The target is a retrotransposon gag domain-containing protein from Neoptera, shown here as what may be one domain of it: MEFKPPANLSLQGNLSENWRKFRQNFEIYLKASDKSTKDDETKIAIQLNIIGEDAVEVYNTFTLSETDMVSFPAVLKAFDDHCSPKKNIVFERFKFFSRVQQEGEGFDQFLTDIKKLSKSCEFGLLSDEMVRDRIVLGIYDKVMQERLLRVEDLDLAKAVNLCRAAEISNIKQTVTHSGRIVKLPNKFKDYFM
The binder is a 63-residue minibinder, which starts as: NRREEKREVVRENLEFIVEQARANGLDAEPFEDLLENPDSYDDPSIARYLSRGYIAILKKILQ

Modelled complex:
Amino acid sequence: MEFKPPANLSLQGNLSENWRKFRQNFEIYLKASDKSTKDDETKIAIQLNIIGEDAVEVYNTFTLSETDMVSFPAVLKAFDDHCSPKKNIVFERFKFFSRVQQEGEGFDQFLTDIKKLSKSCEFGLLSDEMVRDRIVLGIYDKVMQERLLRVEDLDLAKAVNLCRAAEISNIKQTVTHSGRIVKLPNKFKDYFM
Amino acid sequence: NRREEKREVVRENLEFIVEQARANGLDAEPFEDLLENPDSYDDPSIARYLSRGYIAILKKILQ
């Protein structure tokens, strides 16, 4: 049974999306044509035959080791790396570390945004600890910040629970006391050092 | 290996902080010391140290 191979990889337009589609269609083609179990060198040859001349010239710019040149997963990874724009991880990390809770901003909105920013930072298994510490260092309520700094074995879940509880309590206190708001500068100051 | 993944993330961040501290005229020695002591990569406070380094660099850049 003959199966239609996927179209060539287009280097024009959204290269990342074009590669994602080509890779998906090529893996389907290998399964449908009963070639998934072929050795890696055969699968690489099939890929390069189908991917198109322009993409083969891109492949020829890869500096693969002799081991990687005959590894189908390594060739796929090389195309993944080439076709995906590098995220400016440095810039994303500075956006994360510059995020502070604004005056009048609810805690859950602040938490949601720092979690979203953290996803672009490639913190991996450190993500929960980084988010925890971003809460502590960025929270608007400085009384709550001082409380958090004194908690032993603070984890993300406990930090979130404490901040939510404090927000509810401050609403109640504001009703019964003068609502003086102490504005803290959004600039990073060394009072946490 | 999850522990090794975390240690590699820590090392990469320490290296970056050291480079940025040097480039911006900050004292890199505290972070050089952490980088040169691989046992520090497992320190429970390591995320706090990284956060302090990034924040100090950001403050210097924004001057």
């Amino acid at each position: 049974m003959e199966f239609k191979p996927p179209a060539n990889l287009s280097l024009q337009g959204n290269l990342s999306e074009n590669w994602r589609k080509f890779r998906q269609n090529f893996e389907i083609y290998l399964k449908a044509s009963d070639k998934s179990t072929k050795d890696d060198e055969t699968k690489i040859a099939i890929q390069l035959n189908i991917i198109g001349e322009d993409a083969v010239e891109v492949y020829n710019t890869f500096t693969l080791s002799e081991t990687d040149m005959v590894s189908f997963p390594a060739v796929l990874k090389a195309f993944d790396d080439h076709c995906s724009p590098k995220k400016n991880i440095v810039f994303e990390r500075f956006k994360f570390f510059s995020r502070v809770q604004q005056e009048g901003e609810g805690f859950d909105q602040f938490l949601t945004d720092i979690k979203k920013l953290s996803k672009s930072c490639e913190f991996g298994l450190l993500s929960d600890e980084m988010v925890r510490d971003r809460i502590v260092l960025g929270i608007y309520d400085k009384v709550m910040q001082e409380r958090l700094l004194r908690v032993e074995d603070l984890d993300l879940a406990k930090a979130v629970n404490l901040c939510r509880a404090a927000e509810i309590s401050n609403i109640k206190q504001t009703v019964t006391h003068s609502g003086r708001i102490v504005k803290l500068p959004n600039k990073f100051k060394d009072y946490f050092m | 290996n999850r522990r090794e993944e975390k240690r590699e993330v820590v090392r990469e961040n320490l290296e970056f902080i050291v480079e940025q501290a040097r480039a911006n005229g900050l004292d890199a020695e505290p972070f050089e010391d952490l980088l040169e002591n691989p046992d520090s990569y497992d320190d429970p406070s390591i995320a706090r140290y990284l956060s302090r380094g990034y924040i100090a660099i950001l403050k210097k850049i924004l001057q």

Gag proteins are the structural proteins that build a retroelement's capsid. The site on the target is mostly helical and mixes greasy and charged surface. F94 and F97 form an aromatic patch beside R93 and V90. L126 and M130 lie near the F123–L125 loop, and L137 and L149 offer more hydrophobic surface. Among them sit the charged residues E129, R132, D133 and R134.

The starting binder meets this surface with helix 1 and helix 4. From helix 1, K6 contacts L125 and L126 and pairs with E129, V9 and V10 rest against L126, and F16 reaches V90. From helix 4, Y54 hydrogen-bonds to R93 and touches F97, which I55 also contacts, while I57 and L58 cover F94.

No binding has been measured here: every structure, contact and effect described below is a computed prediction.

## Mutant 1: F16W, A47F, Y54F

The first mutant enlarges two side chains, F16W in helix 1 and A47F in helix 4, and strips the hydroxyl from Y54 with Y54F. It is inferior by the score, so the starting design remains the incumbent. Before the changes, F16 touches V90, A47 sits against E129, and Y54 bonds to R93. The model settles on no reliable placement for the mutant, so its new contacts are unknown. A large ring at position 47, where alanine is small, may crowd the interface, but the three changes are not separated.

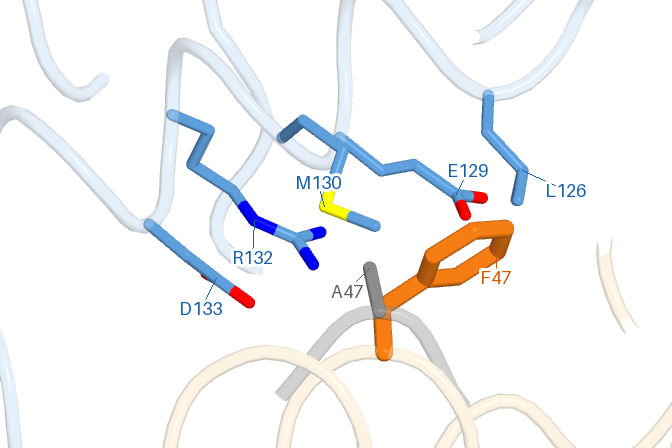
Close-up of A47F, laid onto the earlier design's pose, with the old side chain in gray, the new one in orange and target residues L126, E129, M130, R132 and D133 in blue. Each close-up shows one of several predicted models, with close polar atoms joined by dashes; the discussion ignores those that don't recur across predictions.

## Mutant 2: V9E, I55E, I61M

Two hydrophobic residues become acidic here, V9E in helix 1 and I55E in helix 4, and I61M alters the end of helix 4. The mutant is strongly favored by the calculation and becomes the incumbent. V9 had rested on F123 and L126; E9 touches G124 and L125 instead, and its side chain hydrogen-bonds to the backbone of L125. I55 had covered F97, whereas E55 forms a salt bridge with R134 and contacts L137. M61 makes firm contact with F94, which I61 only grazed. Opposite charge at R134 probably helps, though the gain belongs to all three changes together.

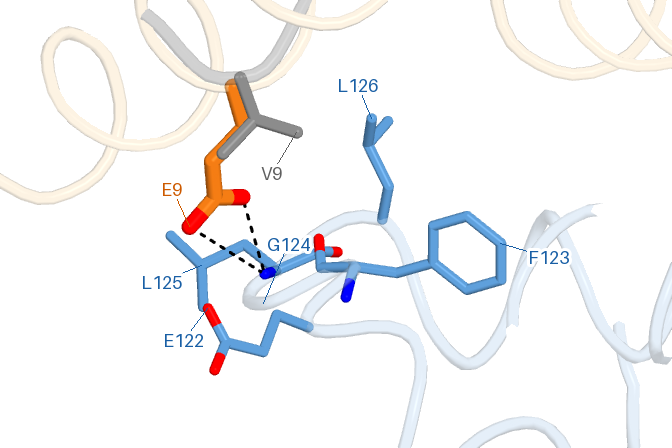
Close-up of V9E with target residues E122, F123, G124, L125 and L126.

## Mutant 3: E9R, E55M

Both acidic positions change again, to E9R and E55M. The result is a large predicted loss, and the incumbent stands. E9 had bonded to the backbone of L125, and E55 had paired with R134. No trustworthy pose emerges to show what replaces those contacts. Methionine has no charge to offer R134, which may be part of the problem; the share owed to E9R remains unknown.

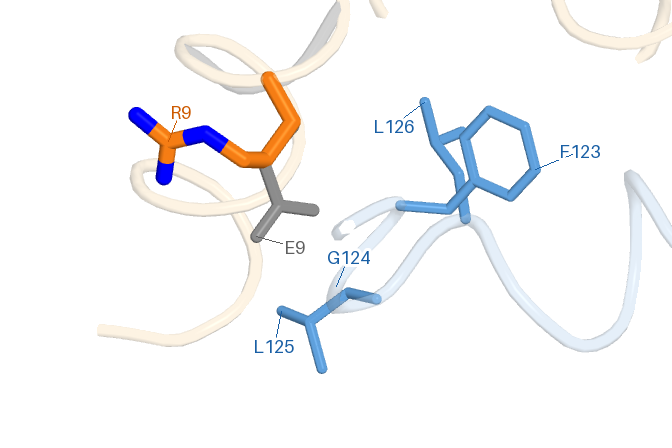
Close-up of E9R, laid onto the earlier design's pose, with target residues F123, G124, L125 and L126.

## Mutant 4: V10M, Y54I, E55M

This mutant combines V10M in helix 1 with Y54I and E55M in helix 4. It is predicted to diminish binding severely, and is not carried forward. In the incumbent, V10 contacts L126, Y54 bonds to R93 and covers F97, and E55 pairs with R134. The mutant's own pose is too uncertain to read. Losing the charge opposite R134 is again a plausible contributor, but V10M and Y54I could matter just as much.

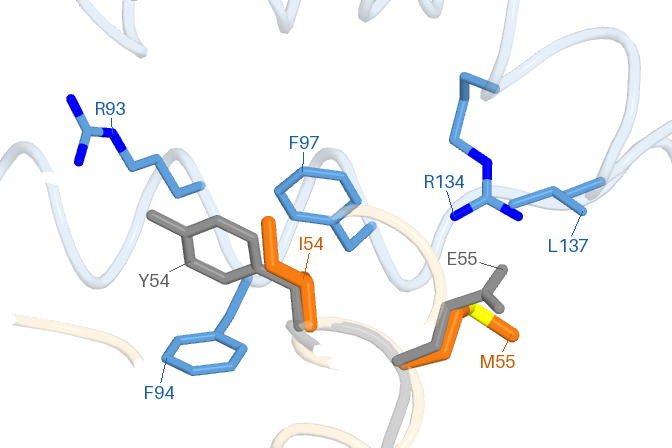
Close-up of Y54I and E55M, laid onto the earlier design's pose, with target residues R93, F94, F97, R134 and L137.

## Mutant 5: R48P, E55K

Two charged helix 4 residues change, R48P and E55K. The calculation disfavors the pair by a wide margin, leaving the incumbent in place. R48 forms a salt bridge with D133, and its backbone also hydrogen-bonds to that residue, despite the like charge of R132 nearby. E55 pairs with R134. The model gives no dependable view of the mutant interface. Proline is a poor fit within a helix, so R48P may disturb helix 4 itself, while the effect of E55K cannot be isolated.

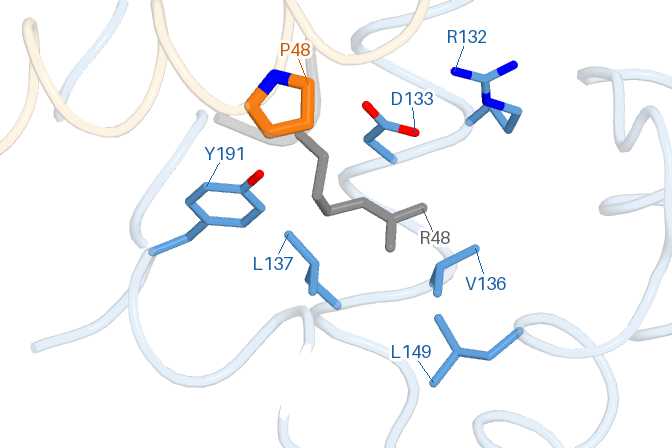
Close-up of R48P with target residues R132, D133, V136, L137, L149 and Y191.

## Mutant 6: E5W, K6Y

Neighboring residues near the start of helix 1 become aromatic, as E5W and K6Y. By the score this mutant is far inferior, and the incumbent holds. W5 only grazes L125, as E5 did. Y6 still contacts L125 and L126, but a hydrogen bond to E129 takes the place of K6's salt bridge. The lost positive charge may explain some of the drop, yet contacts this similar do not account for its size.

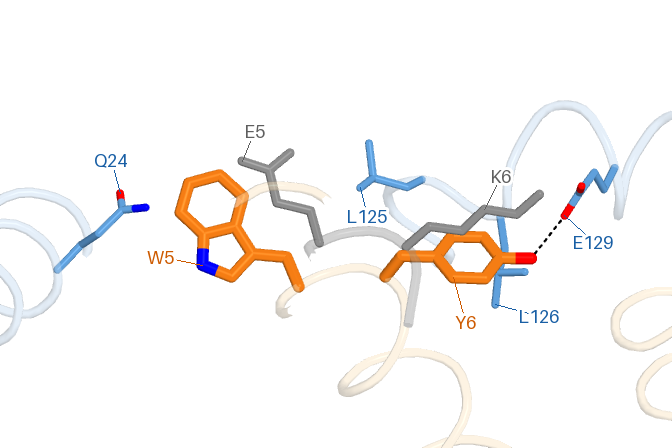
Close-up of K6Y and E5W with target residues Q24, L125, L126 and E129.

## Mutant 7: A23E, R52L

A23E lies in helix 1 and R52L in helix 4. Together they bring a predicted gain, and this mutant is the new incumbent. Position 23 has no steady contact with the target before or after. R52 had only brushed L137 and M193, whereas L52 sits firmly against L137. Swapping a charged side chain for a hydrophobic one beside a leucine is the likelier source of the gain, although A23E is not tested alone.

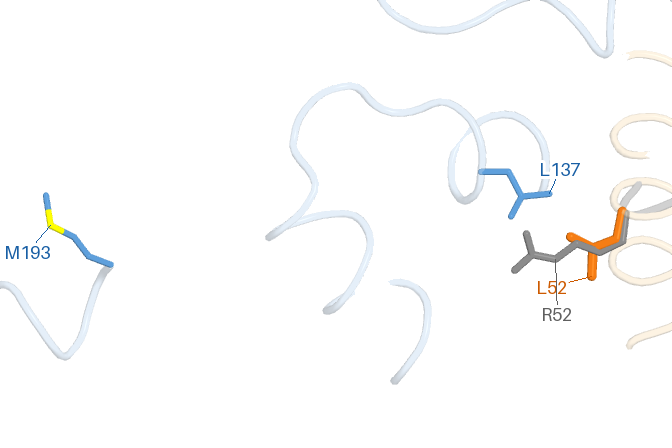
Close-up of R52L with target residues L137 and M193.

## Mutant 8: E5I, E55N

Here E5I and E55N each remove a negative charge. The score barely moves, so the incumbent is kept. I5 makes fuller contact with L125 than E5 did. N55 loses the salt bridge to R134 and the contact with L137, but keeps a hydrogen bond to R134, while R48 also lets go of L137. That remaining polar link may soften the loss of charge.

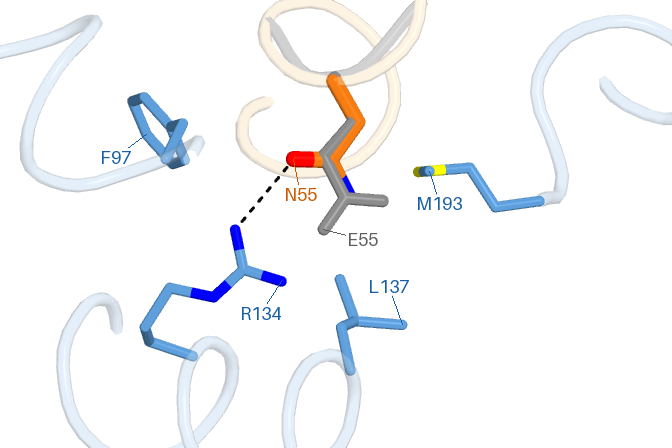
Close-up of E55N, with the old binder laid onto the new pose and target residues F97, R134, L137 and M193.

## Mutant 9: A47P, L52D, L58D

Three helix 4 residues change, as A47P, L52D and L58D. The mutant is heavily disfavored by the calculation and goes no further. In the incumbent, A47 touches E129, L52 covers L137, and L58 rests on F94 and S98. The replacement contacts cannot be read with confidence. Aspartates facing L137 and F94 would put charge against greasy surface, a likely penalty, but A47P may contribute too.

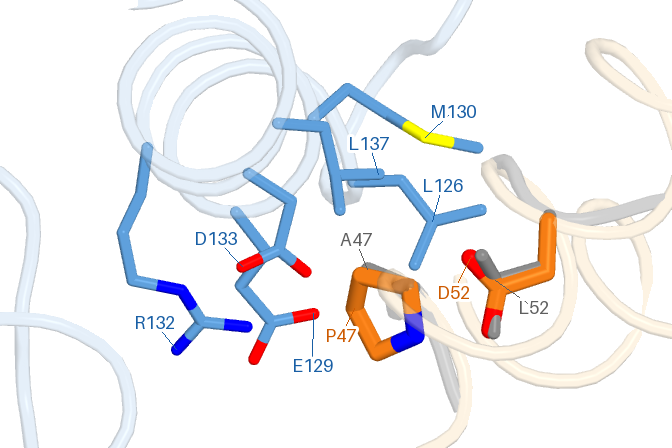
Close-up of A47P and L52D, laid onto the earlier design's pose, with target residues L126, E129, M130, R132, D133 and L137.

## Mutant 10: K6R, N13H

Helix 1 takes both changes, K6R and N13H. This mutant is predicted to boost binding and replaces the incumbent. R6 keeps all of K6's contacts: L125, L126 and the salt bridge with E129. N13 had hydrogen-bonded to R93, while H13 spreads across R93, F123 and M130. In exchange, Y54 gives up its contacts with R93, and R48 its contact with L137. The larger aromatic ring at position 13 may drive the gain, but K6R comes with it.

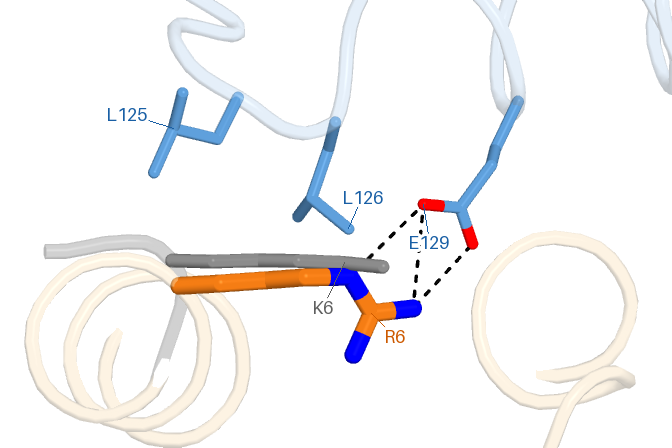
Close-up of K6R with target residues L125, L126 and E129.

## Mutant 11: V10T, R48Y, E55A

This mutant carries V10T, R48Y and E55A. It represents a large predicted loss, and the incumbent remains. T10 only grazes L126. Y48 keeps the backbone hydrogen bond to D133 but not the salt bridge, and it gains V182 and L184. A55 trades R134 and L137 for M193. H13 also loses R93 and M130. Alanine's lack of charge opposite R134 may contribute; the new contacts evidently do not compensate in the prediction.

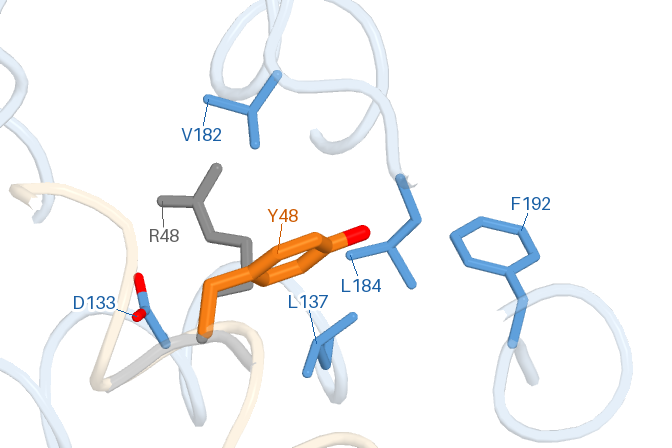
Close-up of R48Y, with the old binder laid onto the new pose and target residues D133, L137, V182, L184 and F192.

## Mutant 12: A47V, L62A

A47V and L62A are two modest changes in helix 4. They leave the predicted binding essentially level, and the incumbent stays. V47 adds M130 to alanine's contact with E129, but L50 loses M130 in return. Position 62 has no steady target contact either way. Valine is only a little larger than alanine, so this part of the site may simply accommodate it.

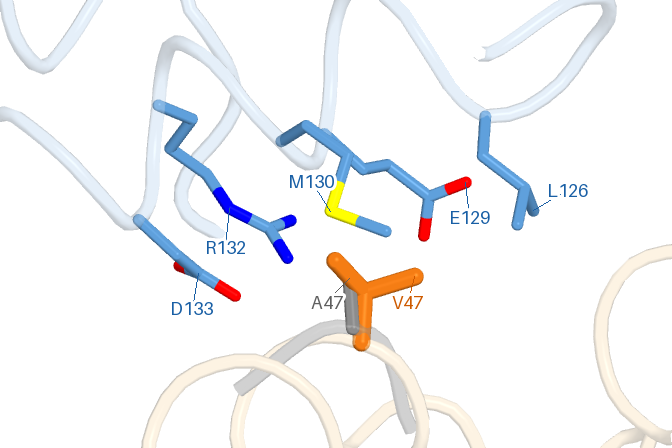
Close-up of A47V with target residues L126, E129, M130, R132 and D133.

## Mutant 13: R6Q, E55R

The charges at two salt bridges change, with R6Q in helix 1 and E55R in helix 4. The mutant is far inferior by the score, and the incumbent is retained. R6 had paired with E129, and E55 with R134. No new pose is reliable enough to compare. R55 would place like charge near R134, which probably hurts, though R6Q also gives up a charge and the two are not separated.

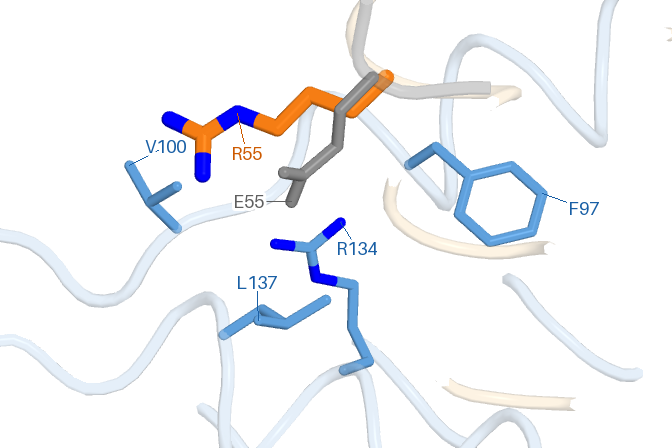
Close-up of E55R, laid onto the earlier design's pose, with target residues F97, V100, R134 and L137.

## Mutant 14: N24L, Y54M, L58A

N24L sits in helix 1, with Y54M and L58A in helix 4. The calculation finds no real difference, and nothing is carried forward. Position 24 stays clear of the target. M54 retains Y54's contacts with F94 and F97, and A58 keeps F94 while losing S98. Methionine is also sizeable and largely hydrophobic, which may be why it can stand in for tyrosine here.

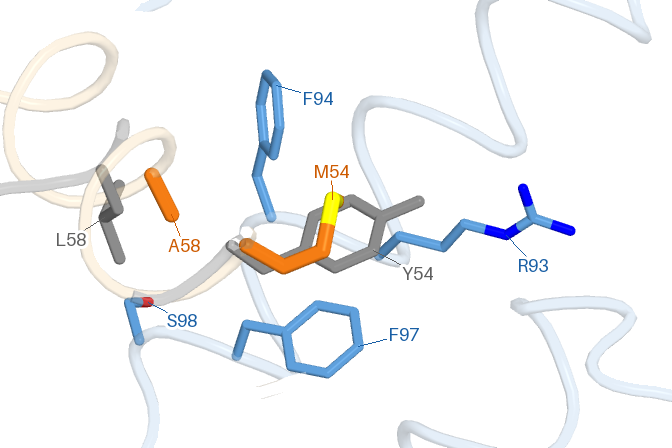
Close-up of Y54M and L58A, with the old binder laid onto the new pose and target residues R93, F94, F97 and S98.

## Mutant 15: H13N, A47V, Y54M

This mutant reverts position 13 with H13N and adds A47V and Y54M. It shows a predicted loss, so the incumbent is unchanged. N13 merely skims R93, F123 and M130, which H13 had covered. V47 gains L126 and M130, and M54 holds on to F94 and F97. Since A47V and Y54M each appear in a mutant that scores level, the smaller, nonaromatic N13 is the leading suspect, not a proven cause.

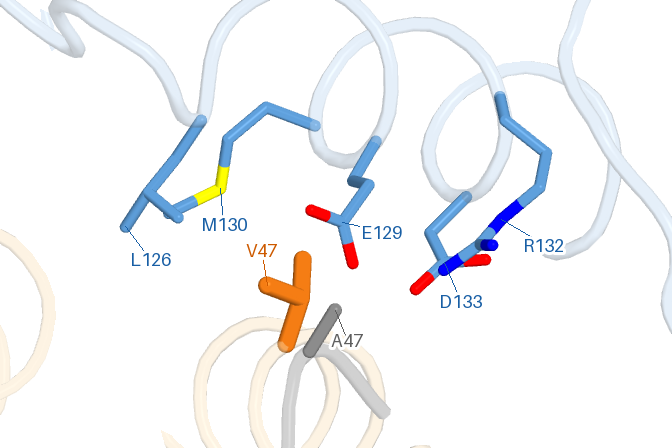
Close-up of A47V, with the old binder laid onto the new pose and target residues L126, E129, M130, R132 and D133.

## Mutant 16: A47V, R48W

A47V returns, now beside R48W. Predicted binding is about even with the incumbent, which keeps its place. V47 again reaches L126 and M130. W48 gives up the salt bridge and backbone hydrogen bond to D133, but still touches D133 and L149 and adds V136 and L137. Hydrophobic contact from the large ring may offset the lost charge pairing.

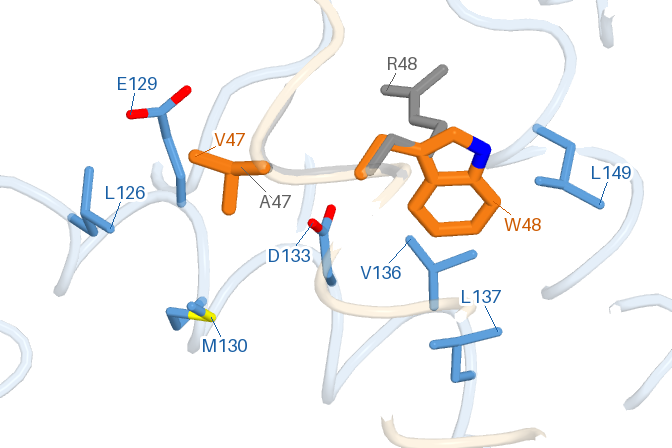
Close-up of R48W and A47V, with the old binder laid onto the new pose and target residues L126, E129, M130, D133, V136, L137 and L149.

## Mutant 17: R2V, V10Y, R48W

R48W reappears with two helix 1 changes, R2V and V10Y. This mutant is predicted to diminish binding greatly, and the incumbent stands. W48 makes much the same contacts as before, plus V182. V2 loses a faint touch on L125, and Y10 still meets L126. Elsewhere, F16 and Y54 both lose F94. Because R48W scores level in other company, the bulkier Y10 is a reasonable suspect, but the contacts do not settle it.

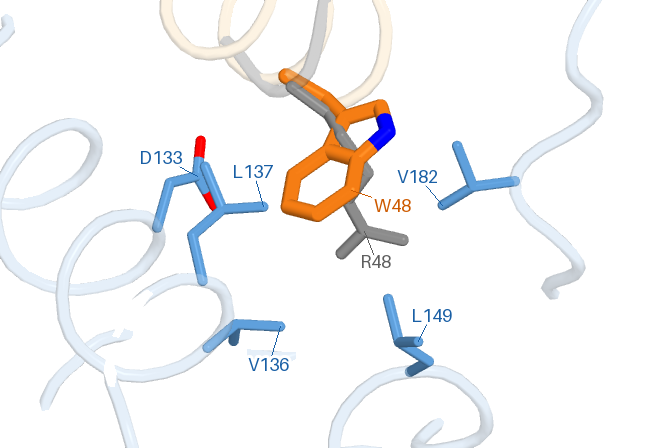
Close-up of R48W, with the old binder laid onto the new pose and target residues D133, V136, L137, L149 and V182.

## The final design

The best design overall is mutant 10, strongly favored over the start by the calculation. It carries K6R, V9E, N13H, A23E, R52L, I55E and I61M: NRREERREEVREHLEFIVEQARENGLDAEPFEDLLENPDSYDDPSIARYLSLGYEAILKKMLQ

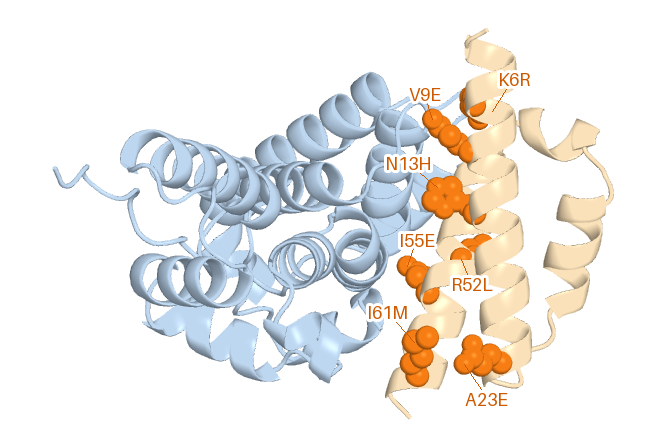
The whole final complex, with the target in pale blue, the binder in pale orange and the side chains that differ from the start as orange spheres.

## What this target wants from a binder

The predictions favor a binder that matches charge at a few points and stays hydrophobic between them. Position 55 has the most evidence: glutamate suits R134, asparagine holds level in the one mutant that has it, and every mutant with methionine, alanine, lysine or arginine there falls far behind, though always with other changes present. Position 6 favors a positive charge facing E129; both mutants that remove it lose heavily, again in company. At position 9, glutamate bonding to the L125 backbone is favored, and arginine appears only in a mutant that does poorly.

Elsewhere, size and greasiness matter more. Position 13 seems to want histidine's broad contact with R93, F123 and M130. Position 10 is best left as valine against L126, since methionine, threonine and tyrosine all occur in mutants that lose badly. Position 52 favors leucine on L137, not aspartate. Around F94 and F97, position 54 accepts tyrosine or methionine, and position 58 tolerates leucine or alanine, while aspartate there is best avoided.

Position 47 suits a small residue, alanine or valine; phenylalanine and proline both appear in losing mutants. Position 48 is less clear: arginine pairs with D133, and tryptophan holds level once but fails in other company. Proline at either position is a poor bet within helix 4. Since most changes are tested in groups, these preferences are best treated as predictions to be checked one position at a time.